# Mutational analysis of a minibinder against a DUF6036 protein

The target was a DUF6036 domain-containing protein from an Acidimicrobiaceae bacterium, possibly a single domain of it.

Target sequence: MPTPELSRDVLLDALGEVATIMHRRGQHGRVYVVGGAAMMLAHSVNRATQDIDAAIEEGYSAIVDAARIVAERRGWPRSWLNEGATVYMPRRDQRHGSIIFDHPALTVVVATAEHLLAMKATAARPDDRQDFEALLQQCNYTSLAQVEALVEATFPDEPLGPRQQQWITAIIDDLHPTRQDPGDQRCQDR

The starting binder had 63 residues and met the target with two helices.

Starting sequence: GLSEDERYAALRAKYAEKFLEELEELEEENFGNGATDEEILEKVEELRIEVRRREKEEEKRLF

Structure prediction before any mutation:
């Protein structure tokens, strides 16, 4: 089966179908969305994602079952809604986000830009660079120190190390190249 | 050879995959077996913490 492309409208329609199934069954649930789906749903990144990374916070078996029904109906992999990336998110009692979809049967919460930035800073994966740049701009962060303070607040037991610091600094410097070389410019172009 | 950044990314991907595999086992053991959603959610959070702990131990050996 080809991997689905989940645009914003397709993703919201699929979540709506999960909610409809649960509603007919008298069920209720809540999910906390991170990753590319969170970027697309709430943080103005206009690009498709391949799945929704979400932690189920309420109605666990109901959401798993409804999501499998939706996958079957659409010919999608069962992993279209999965918890893989949640191993690296804030602990359950420290998650912050905003409701972007509130249905009688299903609440969908998207992680804040700050939490997504902290998660990506800790991971420091090359493939996350574009999203990391968008999050830096959305948070209005222009320095490593701002990112470090955020990570300390979000993951107090997992401070950034030299590898992550180097990755982040390189990205910030590329976004603001004149700031990294204020004295390297020759007097004037001639 | 893999760069240091690629080695760290590979380790994280390995443990995300282990989490998903073990989560599937947890679901099979608990769905339809009288477990409440709160019991399942507690076990999922415990699994998440344990997987992170195992990853950190391997990271220390590799780096």

The site spanned helices, loops and a short strand, including target residues Ile56 to Ala62, Asn82 to Arg95, Thr122 to Pro126, Glu158 and Arg163. All structures and changes in binding were computed, not measured. Each variant was made from, and compared with, the best design so far, called the parent. Mutated residues always belong to the binder.

## 1. D5E, R12E, L23I and R48Y

In helix 1, Asp5 paired with target Arg163, Arg12 touched target Tyr88 and Ala123, and Leu23 met target Glu83. Arg48, in helix 2, bonded to target Glu83 and Thr86. Introducing these mutations greatly decreased predicted affinity. Glu12 paired with target Arg125, but the original polar links disappeared, and Tyr48 merely rested against target Ala85. Those losses probably mattered, though no single mutation could be blamed.

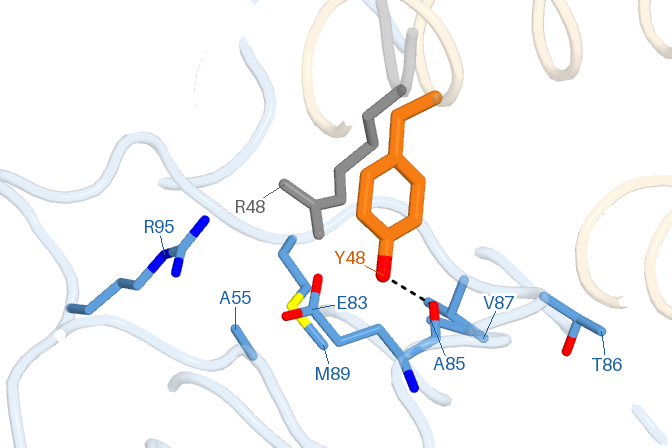
R48Y near target Glu83, Ala85 and Thr86, with the old side chain gray, the new one orange and target residues blue. These views use one predicted model apiece and draw its polar contacts as dashes; the text follows the consensus of the predictions, so the two can differ.

## 2. F19Y

Phe19, in helix 1, lay against target Glu83. The predicted effect of F19Y on binding was neutral. Tyrosine leaned on target Val87 instead, and its hydroxyl found no partner, apparently just trading one contact for another.

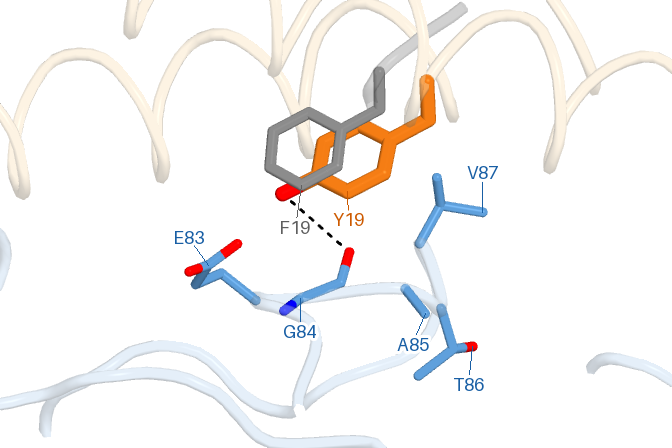
F19Y beside target Glu83 to Val87.

## 3. D37V

Asp37, in helix 2, hydrogen-bonded to the backbone of target Tyr60 and Ser61, and to the serine side chain. D37V likely made a poorer binder than the parent. Valine only grazed target Gly59 and Tyr60. Lacking a side-chain oxygen, it presumably could not satisfy the backbone amides at the start of this target helix.

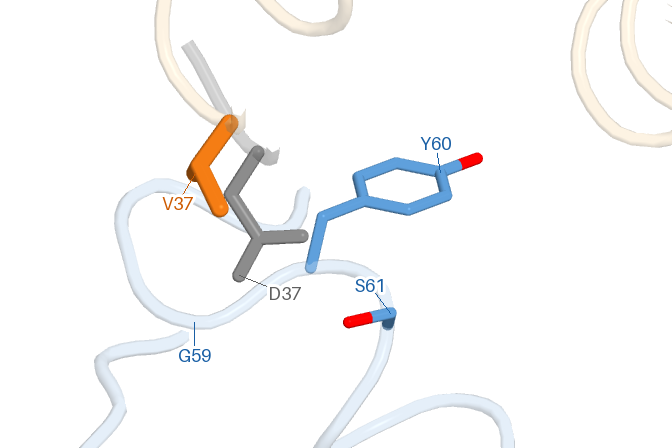
D37V with target Gly59, Tyr60 and Ser61.

## 4. D37T

Threonine next replaced the same aspartate facing target Tyr60 and Ser61. With D37T introduced, predicted affinity held steady. Thr37 kept a hydrogen bond to the target Tyr60 backbone and touched target Glu58. Since threonine resembles valine in shape, its hydroxyl probably made the difference, suggesting that charge was dispensable.

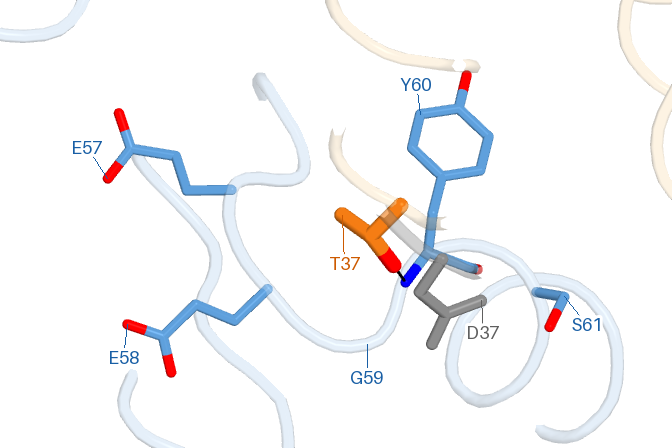
D37T alongside target Glu57 to Ser61.

## 5. L23K

Leu23, in helix 1, rested against the acidic target Glu83. When L23K was put into the binder, predicted affinity rose. Lysine retained that contact, added a salt bridge, and hydrogen-bonded to target Tyr60, although binder Arg48 lost its own bridge to Glu83. A long, positive side chain plausibly suited this polar spot better than leucine. This variant became the parent.

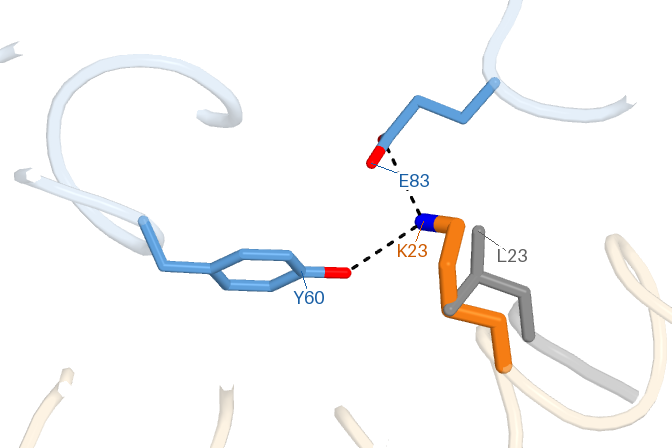
L23K with target Tyr60 and Glu83.

## 6. R12Q, F19L, L41I and K56L

In helix 1, Arg12 contacted target Tyr88 and Ala123, and Phe19 met target Glu83, Thr86 and Val87. In helix 2, Leu41 touched target Glu57, Tyr60 and Arg92, and Lys56 touched target Glu158. Together, the mutations tended to leave modelled binding alone. Gln12 bonded to the target Ala123 backbone, Leu19 lay against target Gly84 and Val87, Ile41 added target Glu58, and Leu56 stayed on Glu158. Gains and losses may have cancelled.

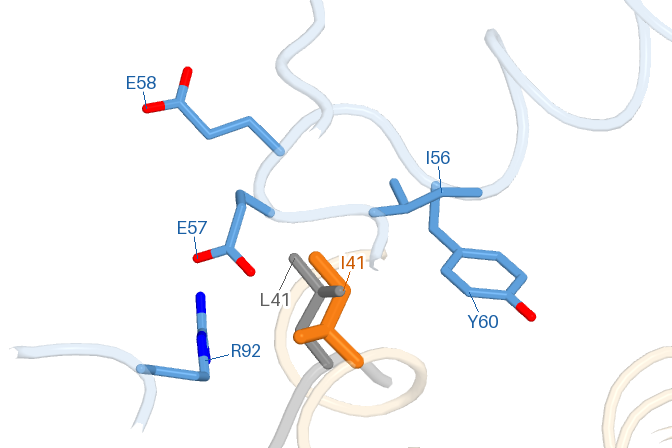
L41I among target Glu57, Glu58, Tyr60 and Arg92.

## 7. F31N

Phe31, in helix 1, covered target Tyr60, Ser61 and Val64. Introducing F31N decreased predicted affinity. Asparagine scarcely reached Ser61, and binder Glu27 lost its salt bridge to target Arg68. The small polar side chain probably left a largely hydrophobic patch uncovered.

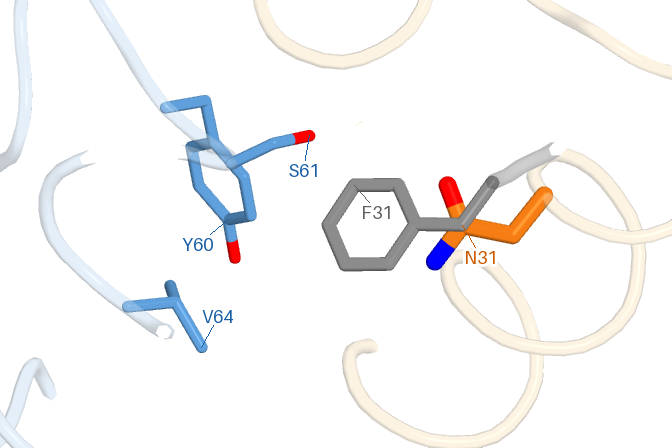
F31N facing target Tyr60, Ser61 and Val64.

## 8. E45W

Glu45, in helix 2, bonded to the backbone of target Arg92 and paired with target Arg95. The computed effect of E45W on binding was negative. Tryptophan lay along target Met89, Pro90 and Arg91 without either polar link. Bulk seemed a poor substitute for an acid beside this arginine-rich loop.

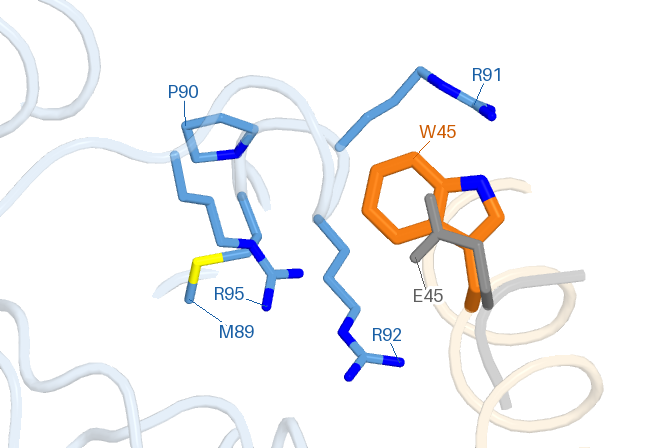
E45W near target Met89 to Arg92 and Arg95.

## 9. I40F

Ile40, in helix 2, sat against target Tyr60. I40F likely gave a better binder than the parent. Phenylalanine touched the same residue, so the contacts alone did not explain the gain, though a broader aromatic face may have fitted the tyrosine more closely. The mutation was carried forward with L23K.

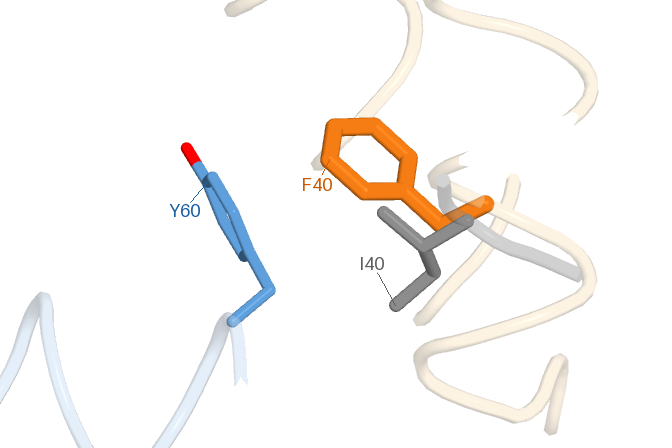
I40F against target Tyr60.

## 10. R12Y, E27V, E45Y and R48N

Binder Arg12 and Glu27 hydrogen-bonded to target Tyr88 and Tyr60, respectively. Binder Glu45 engaged target Arg92 and Arg95, while Arg48 met target Thr86, Val87 and Met89. With these mutations introduced, predicted affinity fell sharply. The binder shifted on the target, and Tyr12, Val27 and Tyr45 made no polar links, although Asn48 bonded to the target backbone. Losing the acid at 45 echoed E45W, but its share could not be isolated.

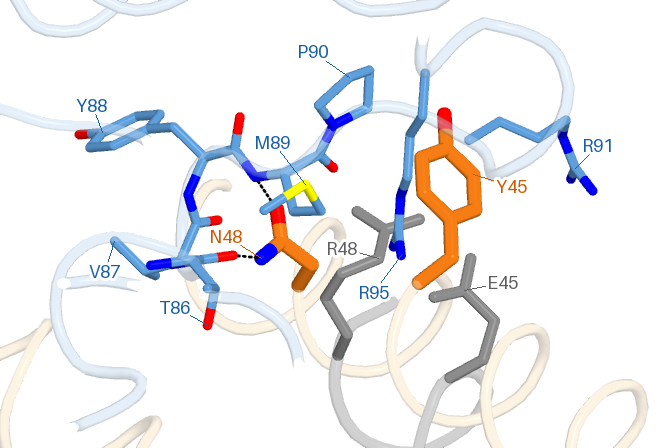
R48N and E45Y near target Thr86 to Arg91 and Arg95.

## 11. K18V

Lys18, in helix 1, had no lasting contact with the target. When K18V was introduced, predicted affinity held. Valine made none either, consistent with a position outside the interface.

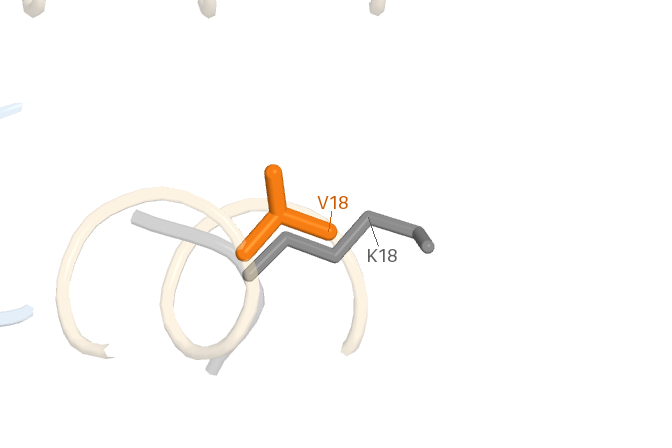
K18V, with no target residue close enough to draw.

## 12. Y8R

Tyr8, in helix 1, leaned against target Arg163. Y8R tended to leave predicted binding unchanged. Arginine preserved the contact despite bringing like charges together, perhaps because solvent screened the repulsion.

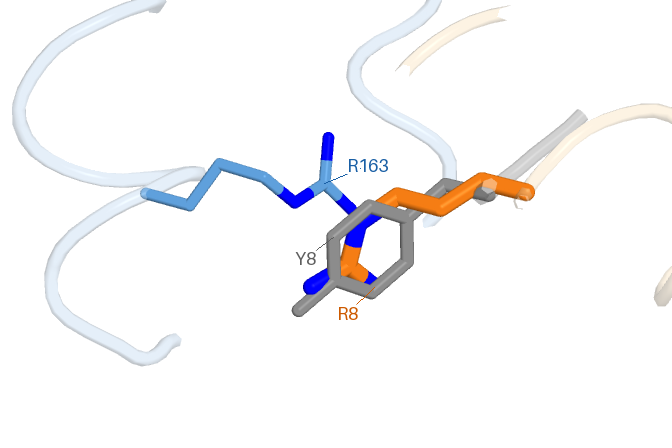
Y8R beside target Arg163.

## 13. K56R

Lys56, in helix 2, formed a salt bridge with target Glu158. Introducing K56R left computed affinity unchanged. Arginine formed the same bridge, so either base appeared to serve.

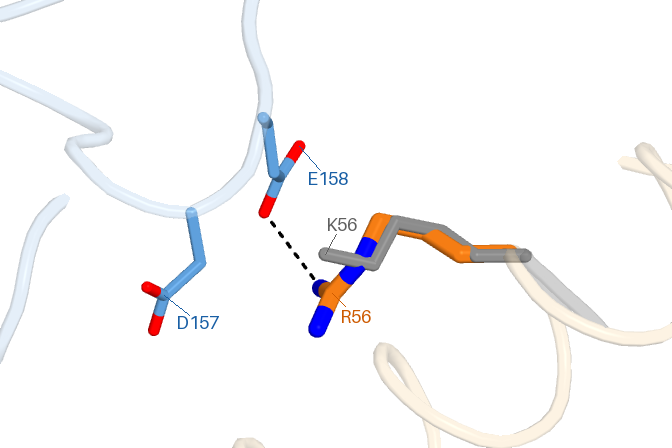
K56R near target Asp157 and Glu158.

## 14. E25R

Glu25, in helix 1, made no persistent target contact. The predicted effect of E25R was neutral. Arginine also stayed clear of the target, which probably made the charge reversal unimportant.

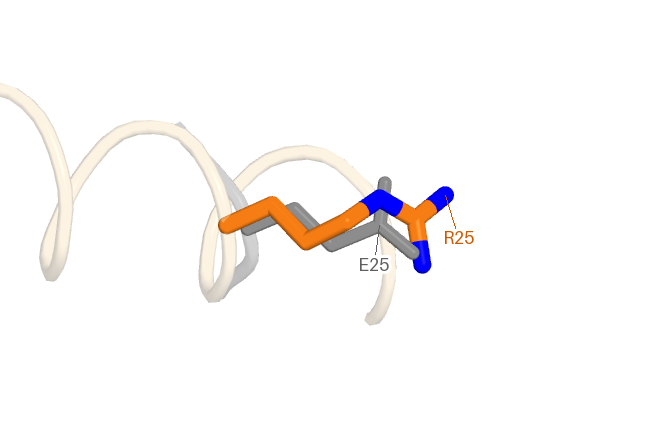
E25R, with no target residue within drawing range.

## 15. E27R, E38D, E42D and K56R

Binder Glu27 hydrogen-bonded to target Tyr60. In helix 2, Glu38 paired with target Arg92, Glu42 brushed it, and Lys56 paired with target Glu158. The combination was likely on par with the parent. Arg27 hardly reached Tyr60, while Arg56 kept its bridge. The bridge to Arg92 passed from position 38 to Asp42, suggesting that either could supply the acid.

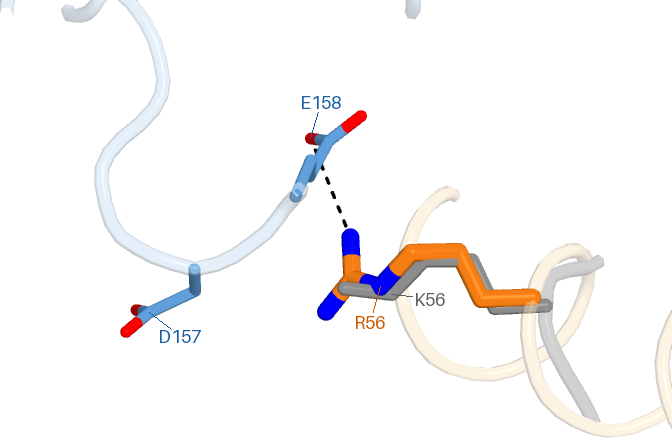
K56R from this combination, with target Asp157 and Glu158.

## 16. D37E

Binder Asp37 still hydrogen-bonded to target Tyr60 and Ser61. With D37E introduced, modelled affinity stayed level. The longer glutamate reproduced those bonds, supporting the inference that an accepting oxygen mattered more than length.

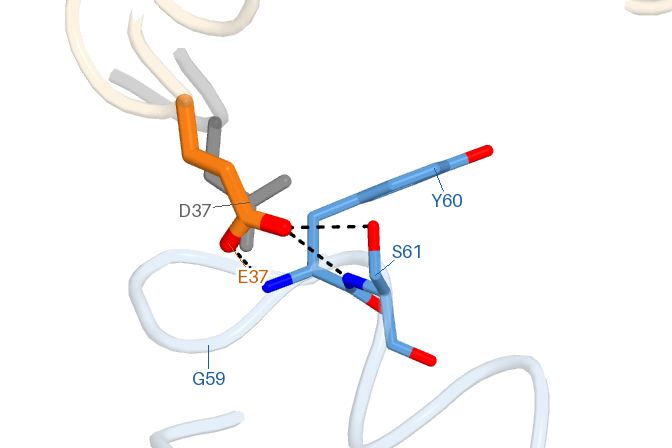
D37E with target Gly59, Tyr60 and Ser61.

## 17. A9D, V44A, E55Y and K56R

Ala9 in helix 1 and Val44 in helix 2 lacked steady target contacts in this parent. Binder Glu55 hydrogen-bonded to target Tyr88, and Lys56 paired with target Glu158. When these mutations were put in, predicted affinity rose. Asp9 formed a salt bridge with target Arg125, Tyr55 lay against Tyr88, and binder Tyr8 gained a bond to the target Thr122 backbone. Ala44 made no contact, and Arg56 kept its bridge. K56R alone had been neutral, so the gain probably involved the others, which were not tested separately. All were retained.

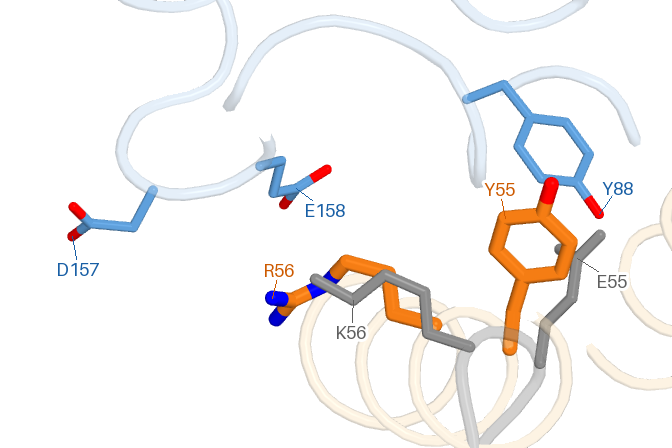
K56R and E55Y with target Tyr88, Asp157 and Glu158.

## The resulting design and the target's preferences

The best design carried A9D, L23K, I40F, V44A, E55Y and K56R. It was predicted to bind far better than the starting design, with a confidently modelled interface.

Final sequence: GLSEDERYDALRAKYAEKFLEEKEELEEENFGNGATDEEFLEKAEELRIEVRRRYREEEKRLF

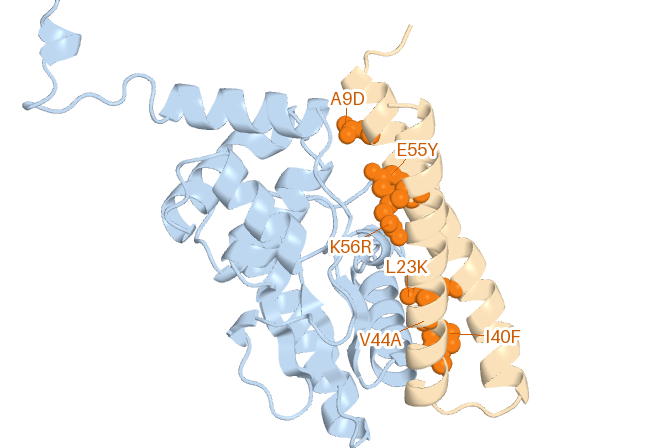
The final complex, with the target pale blue, the binder pale orange and the mutated side chains as orange spheres.

The predictions favored aromatic side chains at binder positions 31 and 40, around target Tyr60, and a hydrogen-bond acceptor at 37, whether aspartate, glutamate or threonine. They also favored complementary charges: lysine at 23 for target Glu83, and glutamate at 45 for target Arg92 and Arg95. Aspartate at 9, facing target Arg125, and tyrosine at 55, against target Tyr88, were supported only as part of a group. Binder Arg12 and Arg48 engaged the target from Thr86 to Met89, but neither was tested alone, and glutamine at 12 was tolerated in one combination.

Binder positions 8, 18, 19, 25 and 56 accepted the substitutions tried. The predictions argued against a small polar residue at 31, a purely hydrophobic one at 37, a bulky aromatic at 45, and removing several polar anchors at once.